Scientist: The target is a DUF6597 domain-containing transcriptional factor.

Target sequence: MPTADIEWKTIKPPEPLTNFVKSFWMLANHSDQNHHIVILPDGRFDIIFSWSEKTPFRATLKGLDIEPEQTTIPPDTIFFAVSFKLLAIEYLLDEKVNSLLNEGIRLPTDFWGITRDDLTDFDAFCKKVLQKCLRS

Starting binder sequence: SIITADEVIVLAFVDSKEKIEKMVEWKKKQFPKYKVEARADTSDPDNYMVLFFISGEGLTVDVELFSELNV

Modelled complex:
């Protein structure tokens, strides 16, 4: 399995966000093959933006994970994400914590004004999210 | 559930290199006939994003067993 076909990295949130955001992370399958992935639970909430040529742009709020999750990363698929510390729950006041246990909720496709084009530059994506979080 | 494939990637976030090494050894014990490799983004020394690449012919994995691997 050539690891050059899978790209992943994190960016540490800057000081204004360190109380709310644990990390920014990305995962991309640059190959023409599906990859099986198992995601181990980390006890965090994630907002995940995803896109591929075969699947529409989507924003998903994933709640507190307590079990491993199996999925497939399709060809040419990109995920950019924000992981939140549990403290940030009070800033996500419209969502019930128990309803998010091992669950995902589809967010509006214009959430934070993030679009498919923002998934081409991870550094710029993180800066855009920072601006949205600071204006809240 | 059960995955049957030639390759499986396990994604984890861990807070030390020592934990990565322990997880590799544990996975090698689970999958003794298969290649196990860990690669991590280490940009944040308090939060490593680690991918474990497990490969080999006819790899069969019970996903529930991974919940027991974070010890």
């Amino acid at each position: 399995m050539p690891t050059a076909d899978i790209e992943w990295k994190t960016i540490k949130p800057p000081e204004p966000l360190t109380n709310f955001v644990k990390s920014f992370w990305m995962l991309a399958n640059h190959s023409d093959q599906n990859h099986h992935i198992v995601i181990l639970p980390d006890g965090r909430f994630d907002i995940i933006f995803s896109w591929s040529e075969k699947t529409p742009f989507r924003a998903t709020l994933k709640g507190l994970d307590i079990e491993p999750e199996q999925t497939t990363i399709p060809p040419d698929t990109i995920f950019f994400a924000v992981s939140f510390k549990l403290l940030a729950i009070e800033y996500l006041l419209d969502e019930k914590v128990n309803s998010l246990l091992n669950e995902g909720i589809r967010l509006p496709t214009d959430f934070w004004g993030i679009t498919r084009d923002d998934l081409t530059d991870f550094d710029a994506f993180c800066k855009k999210v920072l601006q949205k979080c600071l204006r809240s | 559930s059960i995955i049957t494939a030639d390759e499986v990637i396990v994604l984890a976030f861990v807070d030390s290199k020592e934990k990565i090494e322990k997880m590799v050894e544990w996975k090698k014990k689970q999958f003794p006939k298969y290649k196990v490799e860990a690669r991590a983004d280490t940009s944040d020394p308090d939060n490593y994003m680690v991918l474990f690449f497990i490969s080999g012919e006819g790899l069969t994995v019970d996903v529930e067993l991974f919940s027991e691997l974070n010890v």

Colleague: Every structure and effect on binding here is computed, not measured.

Scientist: Does the binder change D41E improve complementarity with the target?

Colleague: No, predicted binding is about the same. D41, in the binder's third strand, touches target K9 and hydrogen-bonds to target T10. The longer glutamate lies against target W8 and K9 and gives up those bonds. Binder S43 may compensate by bonding to the target backbone at T10 and K12. The starting design remains the current lead.

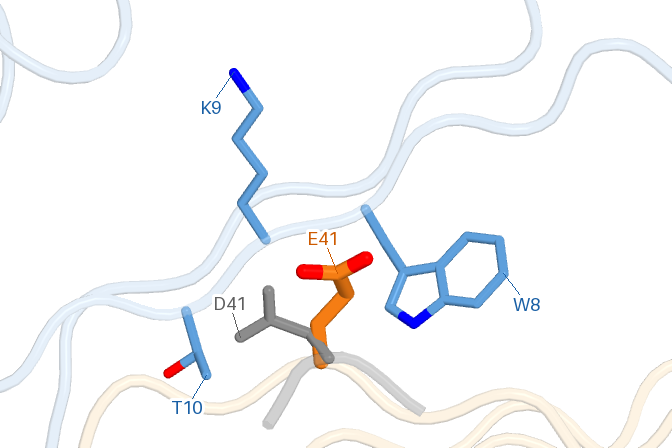
D41E beside target W8, K9 and T10, with the old side chain gray, the new one orange and target residues blue. Each close-up shows one of several predicted models, with close polar atoms joined by dashes; the text goes by what most predictions agree on, which may be fewer bonds.

Scientist: I need a binder at least as good as the current lead. Does L11R clear that bar?

Colleague: No, it is predicted to fall far short. L11, in the binder's second strand, rests against target I37 and I39 while its backbone pairs with target V38 and L40. The mutant has no reliable placement on the target, so its contacts are unknown. A charge probably suits that hydrophobic patch poorly.

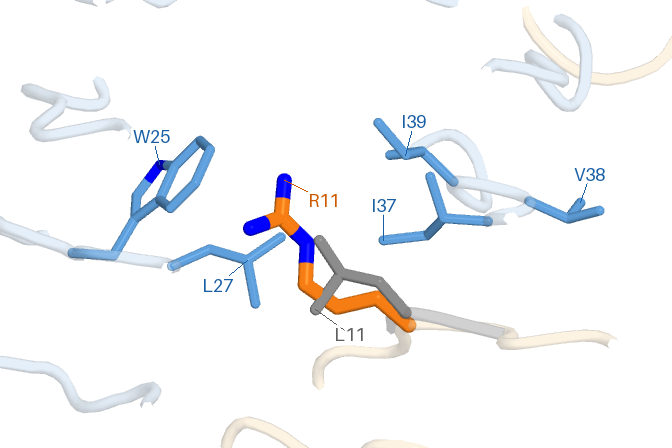
L11R laid onto the earlier design's pose, with target W25, L27, I37, V38 and I39.

Scientist: In what direction, if any, would R39K move binding?

Colleague: Predicted binding stays put, so R39 remains. Either side chain at this third-strand position hydrogen-bonds to target T3 and touches target W8, which may explain the tie. Binder F66 loses contact with target V38 and L40 at no evident cost.

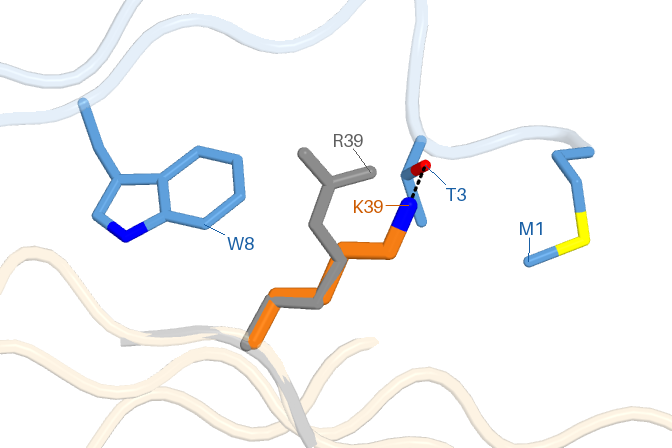
R39K with target M1, T3 and W8.

Scientist: Would I9L hurt the binder's grip?

Colleague: No, binding is expected to hold steady. Both isomers touch target H35 and I37 and preserve the second strand's backbone bonds to target H36 and V38. Their different branching seems unimportant, and I9 stays.

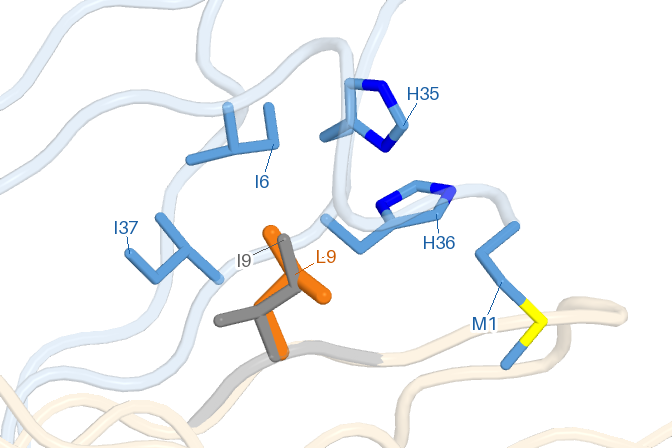
I9L with target M1, I6, H35, H36 and I37.

Scientist: Does the F53I mutant retain less affinity than the current lead?

Colleague: No, its predicted affinity is similar. F53, in the binder's fourth strand, meets target T3 and W8, while the smaller isoleucine keeps only T3. The ring appears dispensable, but with nothing gained, F53 stays.

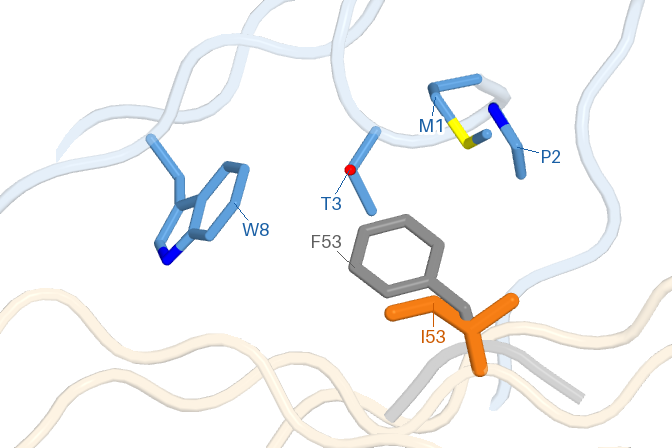
F53I with target M1, P2, T3 and W8.

Scientist: Does F13Y improve the fit at the interface?

Colleague: No, predicted binding worsens, so the change is dropped. F13, in the binder's second strand, sits against target W25. Tyrosine meets target D42 and R44 instead. Its hydroxyl may draw the ring toward those charged residues, sacrificing a useful aromatic contact.

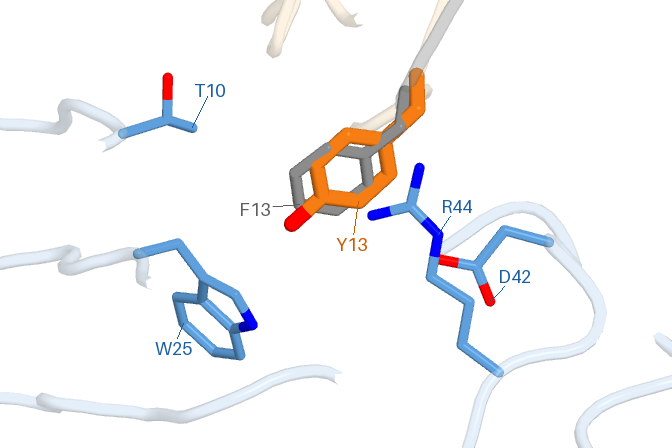
F13Y with target T10, W25, D42 and R44.

Scientist: Is S43D at least as good as the current lead?

Colleague: Yes, it is predicted to match the lead, without replacing it. Binder loop residue S43 only grazes target T10. Aspartate reaches target I11 and K12 and bonds to the latter's backbone, but binder D41 loses a hydrogen bond to target T10. These and other shifts may cancel out.

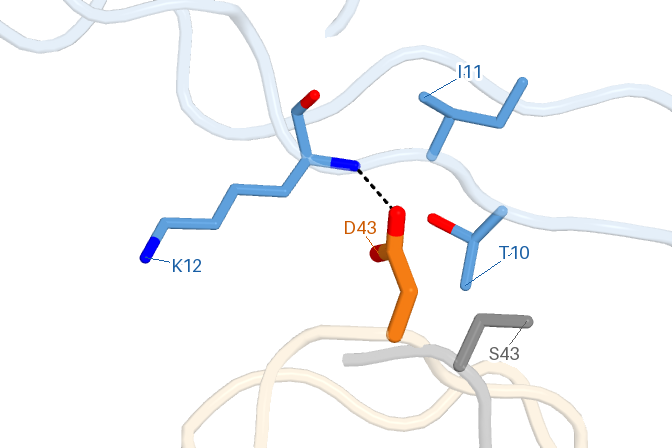
S43D with target T10, I11 and K12.

Scientist: Which way, if any, would N47M move binding?

Colleague: Neither way in the prediction, so N47 stays. Methionine keeps this loop position's contact with target K22 but loses the hydrogen bond to target R44. A new salt bridge between binder D46 and target K12 may offset that, or the bond may matter little.

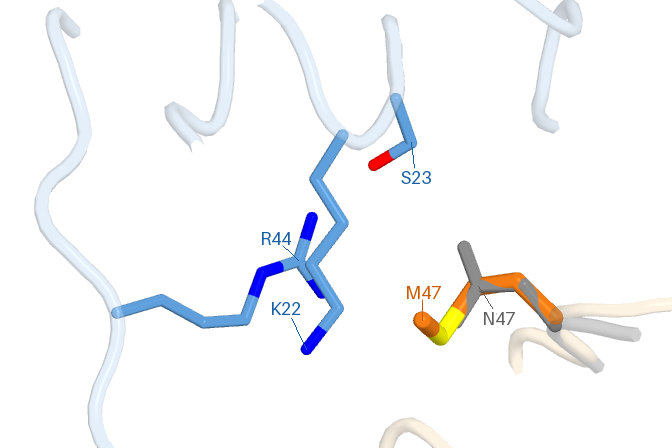
N47M with target K22, S23 and R44.

Scientist: Would F13L loosen the binder's hold?

Colleague: Yes, it is predicted to weaken binding, so F13 stays. Leucine touches target D42 and loses target W25, as tyrosine does. Being hydrophobic is apparently not enough here, and the reach and flat face of phenylalanine probably matter.

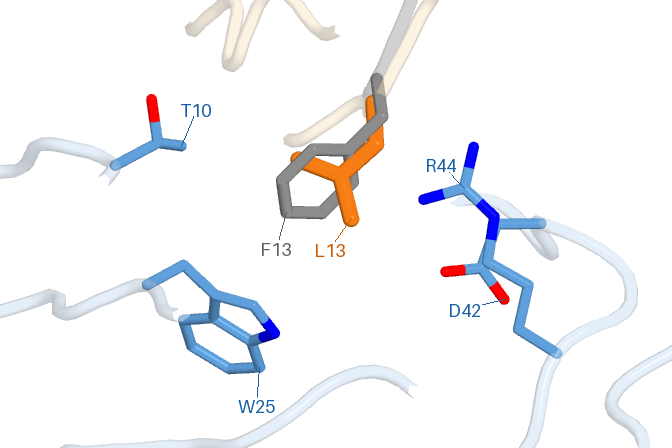
F13L with target T10, W25, D42 and R44.

Scientist: Does E7D leave less affinity than the current lead has?

Colleague: No, computed affinity is about equal, and E7 remains. This second-strand glutamate brushes target H35 and H36, whereas aspartate touches target M1. The charge is conserved, and neither arrangement seems to offer an advantage.

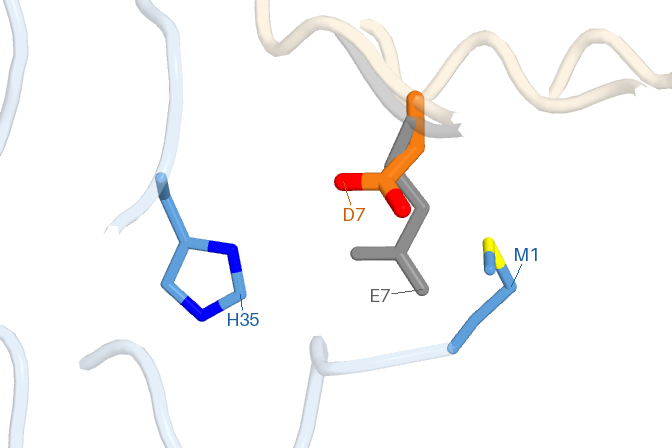
E7D with target M1 and H35.

Scientist: Does E57P make the binder a better match for the target?

Colleague: Yes, predicted binding improves, and this mutant becomes the current lead. The contacts don't explain it. Neither residue at this loop position steadily touches the target, and binder N47 even loses its bond to target R44. Proline restricts the backbone and might steady the loop, but that is conjecture.

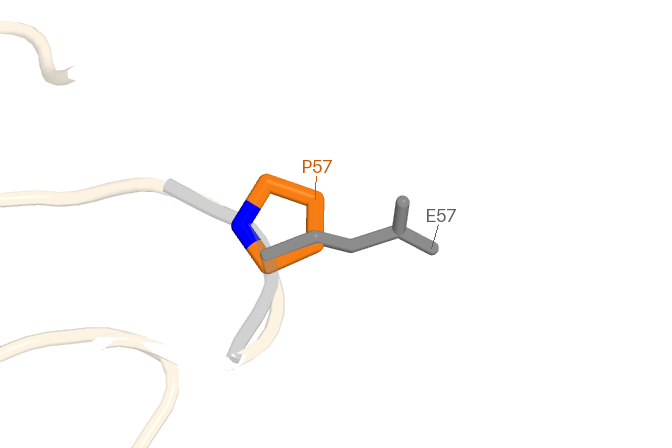
E57P, with no target residue close enough to be drawn.

Scientist: With P57 in place, does L11R at least equal the current lead?

Colleague: No, its predicted binding is far worse. Once more, leucine's fit against target I37 and I39 gives way to a complex too uncertain to interpret. The proline does not rescue what looks like a mismatch between a charge and a nonpolar surface.

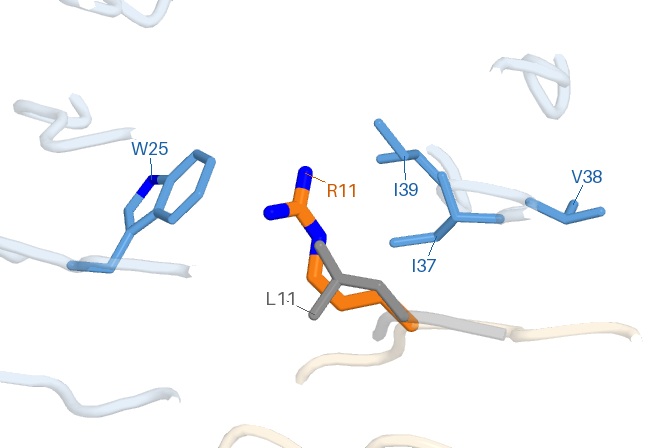
L11R laid onto the earlier design's pose, with target W25, I37, V38 and I39.

Scientist: Where, if anywhere, would A40Y take binding?

Colleague: It stays level in the prediction, so A40 remains. Alanine and tyrosine both only skim target W8 from the binder's third strand, so the added bulk apparently finds little to hold.

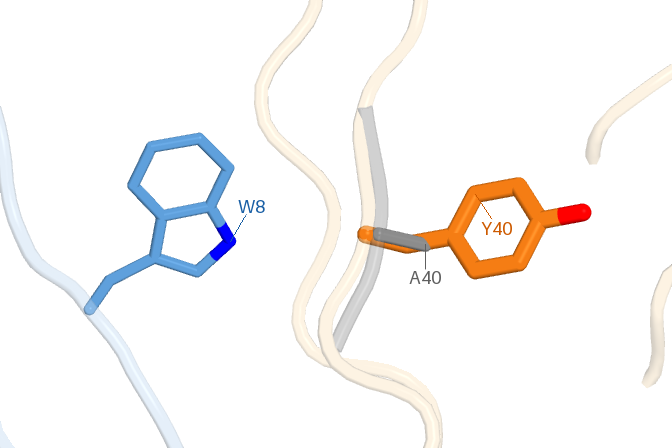
A40Y with target W8.

Scientist: Would S67K hurt the grip on the target?

Colleague: No, it is predicted to improve it. S67, in the binder's second helix, touches target P68. Lysine keeps that contact, lies along target E67 and forms a salt bridge with it. Its length and positive charge probably suit this acidic spot on the target's loop. K67 joins P57 in the current lead.

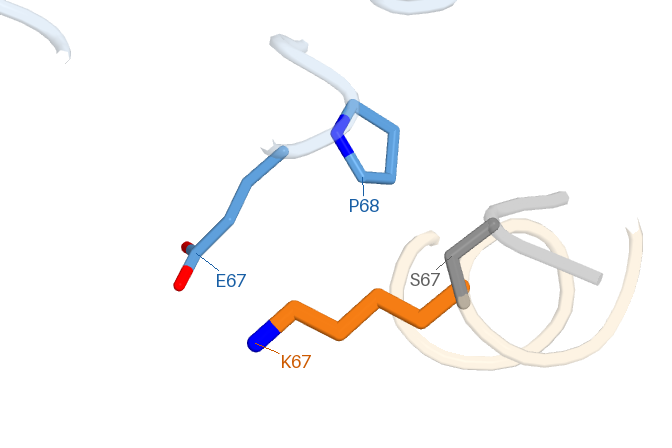
S67K with target E67 and P68.

Scientist: Does the L11F mutant retain less affinity than that lead?

Colleague: No, modelled affinity is much the same. Phenylalanine preserves leucine's backbone bonds and its contacts with target I37 and I39, and also reaches target W25. There seems to be room for a ring but no reward for it, so L11 stays.

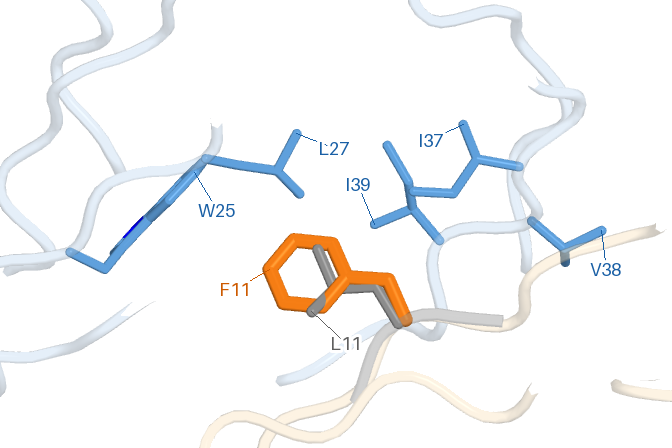
L11F with target W25, L27, I37, V38 and I39.

Scientist: Does F13D improve complementarity?

Colleague: No, predicted binding becomes far worse, and F13 stays. Aspartate trades the contact with target W25 for salt bridges to target K22 and R44. Among other shifts, binder L11 loses target I37 and binder R39 loses target W8. The charge pairs apparently cannot repay the lost packing.

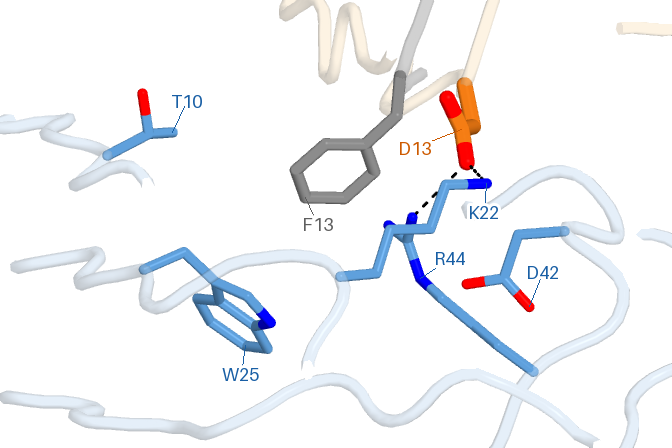
F13D with target T10, K22, W25, D42 and R44.

Scientist: Does L11W meet the bar set by the current lead?

Colleague: Yes, it matches it in predicted binding. Tryptophan keeps leucine's contacts and backbone pairing and extends to target W25 and L27. As with phenylalanine, the extra contact brings no gain, suggesting that leucine already covers what matters. L11 stays.

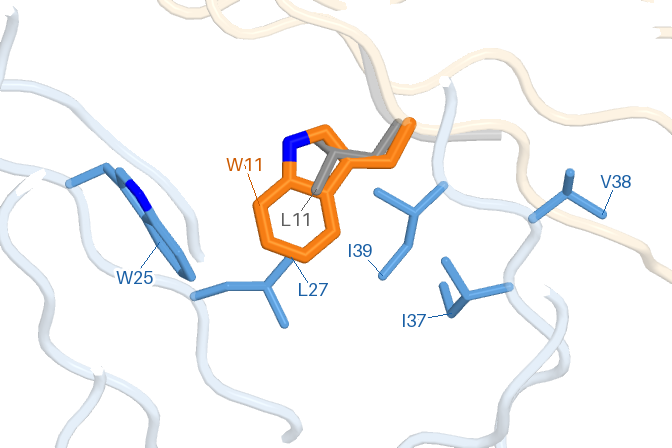
L11W with target W25, L27, I37, V38 and I39.

Scientist: Which design comes out best overall?

Colleague: The one carrying E57P and S67K. Its predicted binding is far better than the starting design's, and its interface is modelled with confidence.

Final binder sequence: SIITADEVIVLAFVDSKEKIEKMVEWKKKQFPKYKVEARADTSDPDNYMVLFFISGPGLTVDVELFKELNV

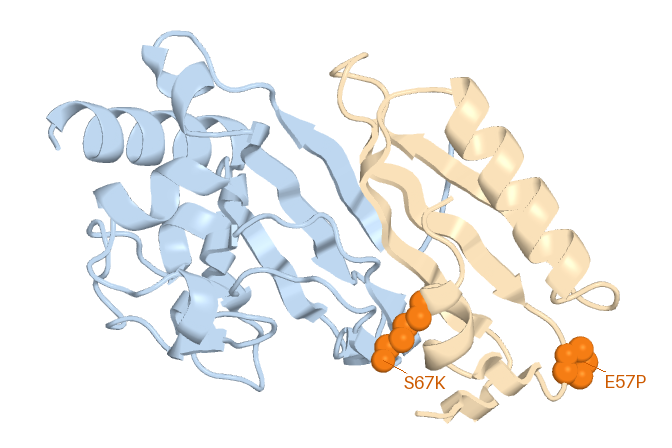
The final complex, with the target pale blue, the binder pale orange and the side chains from E57P and S67K as orange spheres.

Scientist: What does this target want from a binder?

Colleague: The predictions favor a binder strand whose backbone, at positions 9 and 11, pairs with target H36, V38 and L40, with hydrophobic side chains covering target I37 and I39. Isoleucine or leucine serves at binder position 9, and leucine, phenylalanine or tryptophan at 11. Position 13 is stricter: of the residues tried, only phenylalanine holds target W25.

They also favor lysine at binder position 67, opposite target E67, and proline at binder position 57, for reasons the contacts leave open. Binder M49 spans target W8, K9, T10 and W25, and binder V63 meets target V38, P68 and Q70, though no mutant tests either. Binder positions 7, 39, 40, 41, 43, 47 and 53 tolerate the changes tried without benefit.

The predictions argue against arginine at binder position 11, and against giving up the contact between binder F13 and target W25, even in exchange for salt bridges.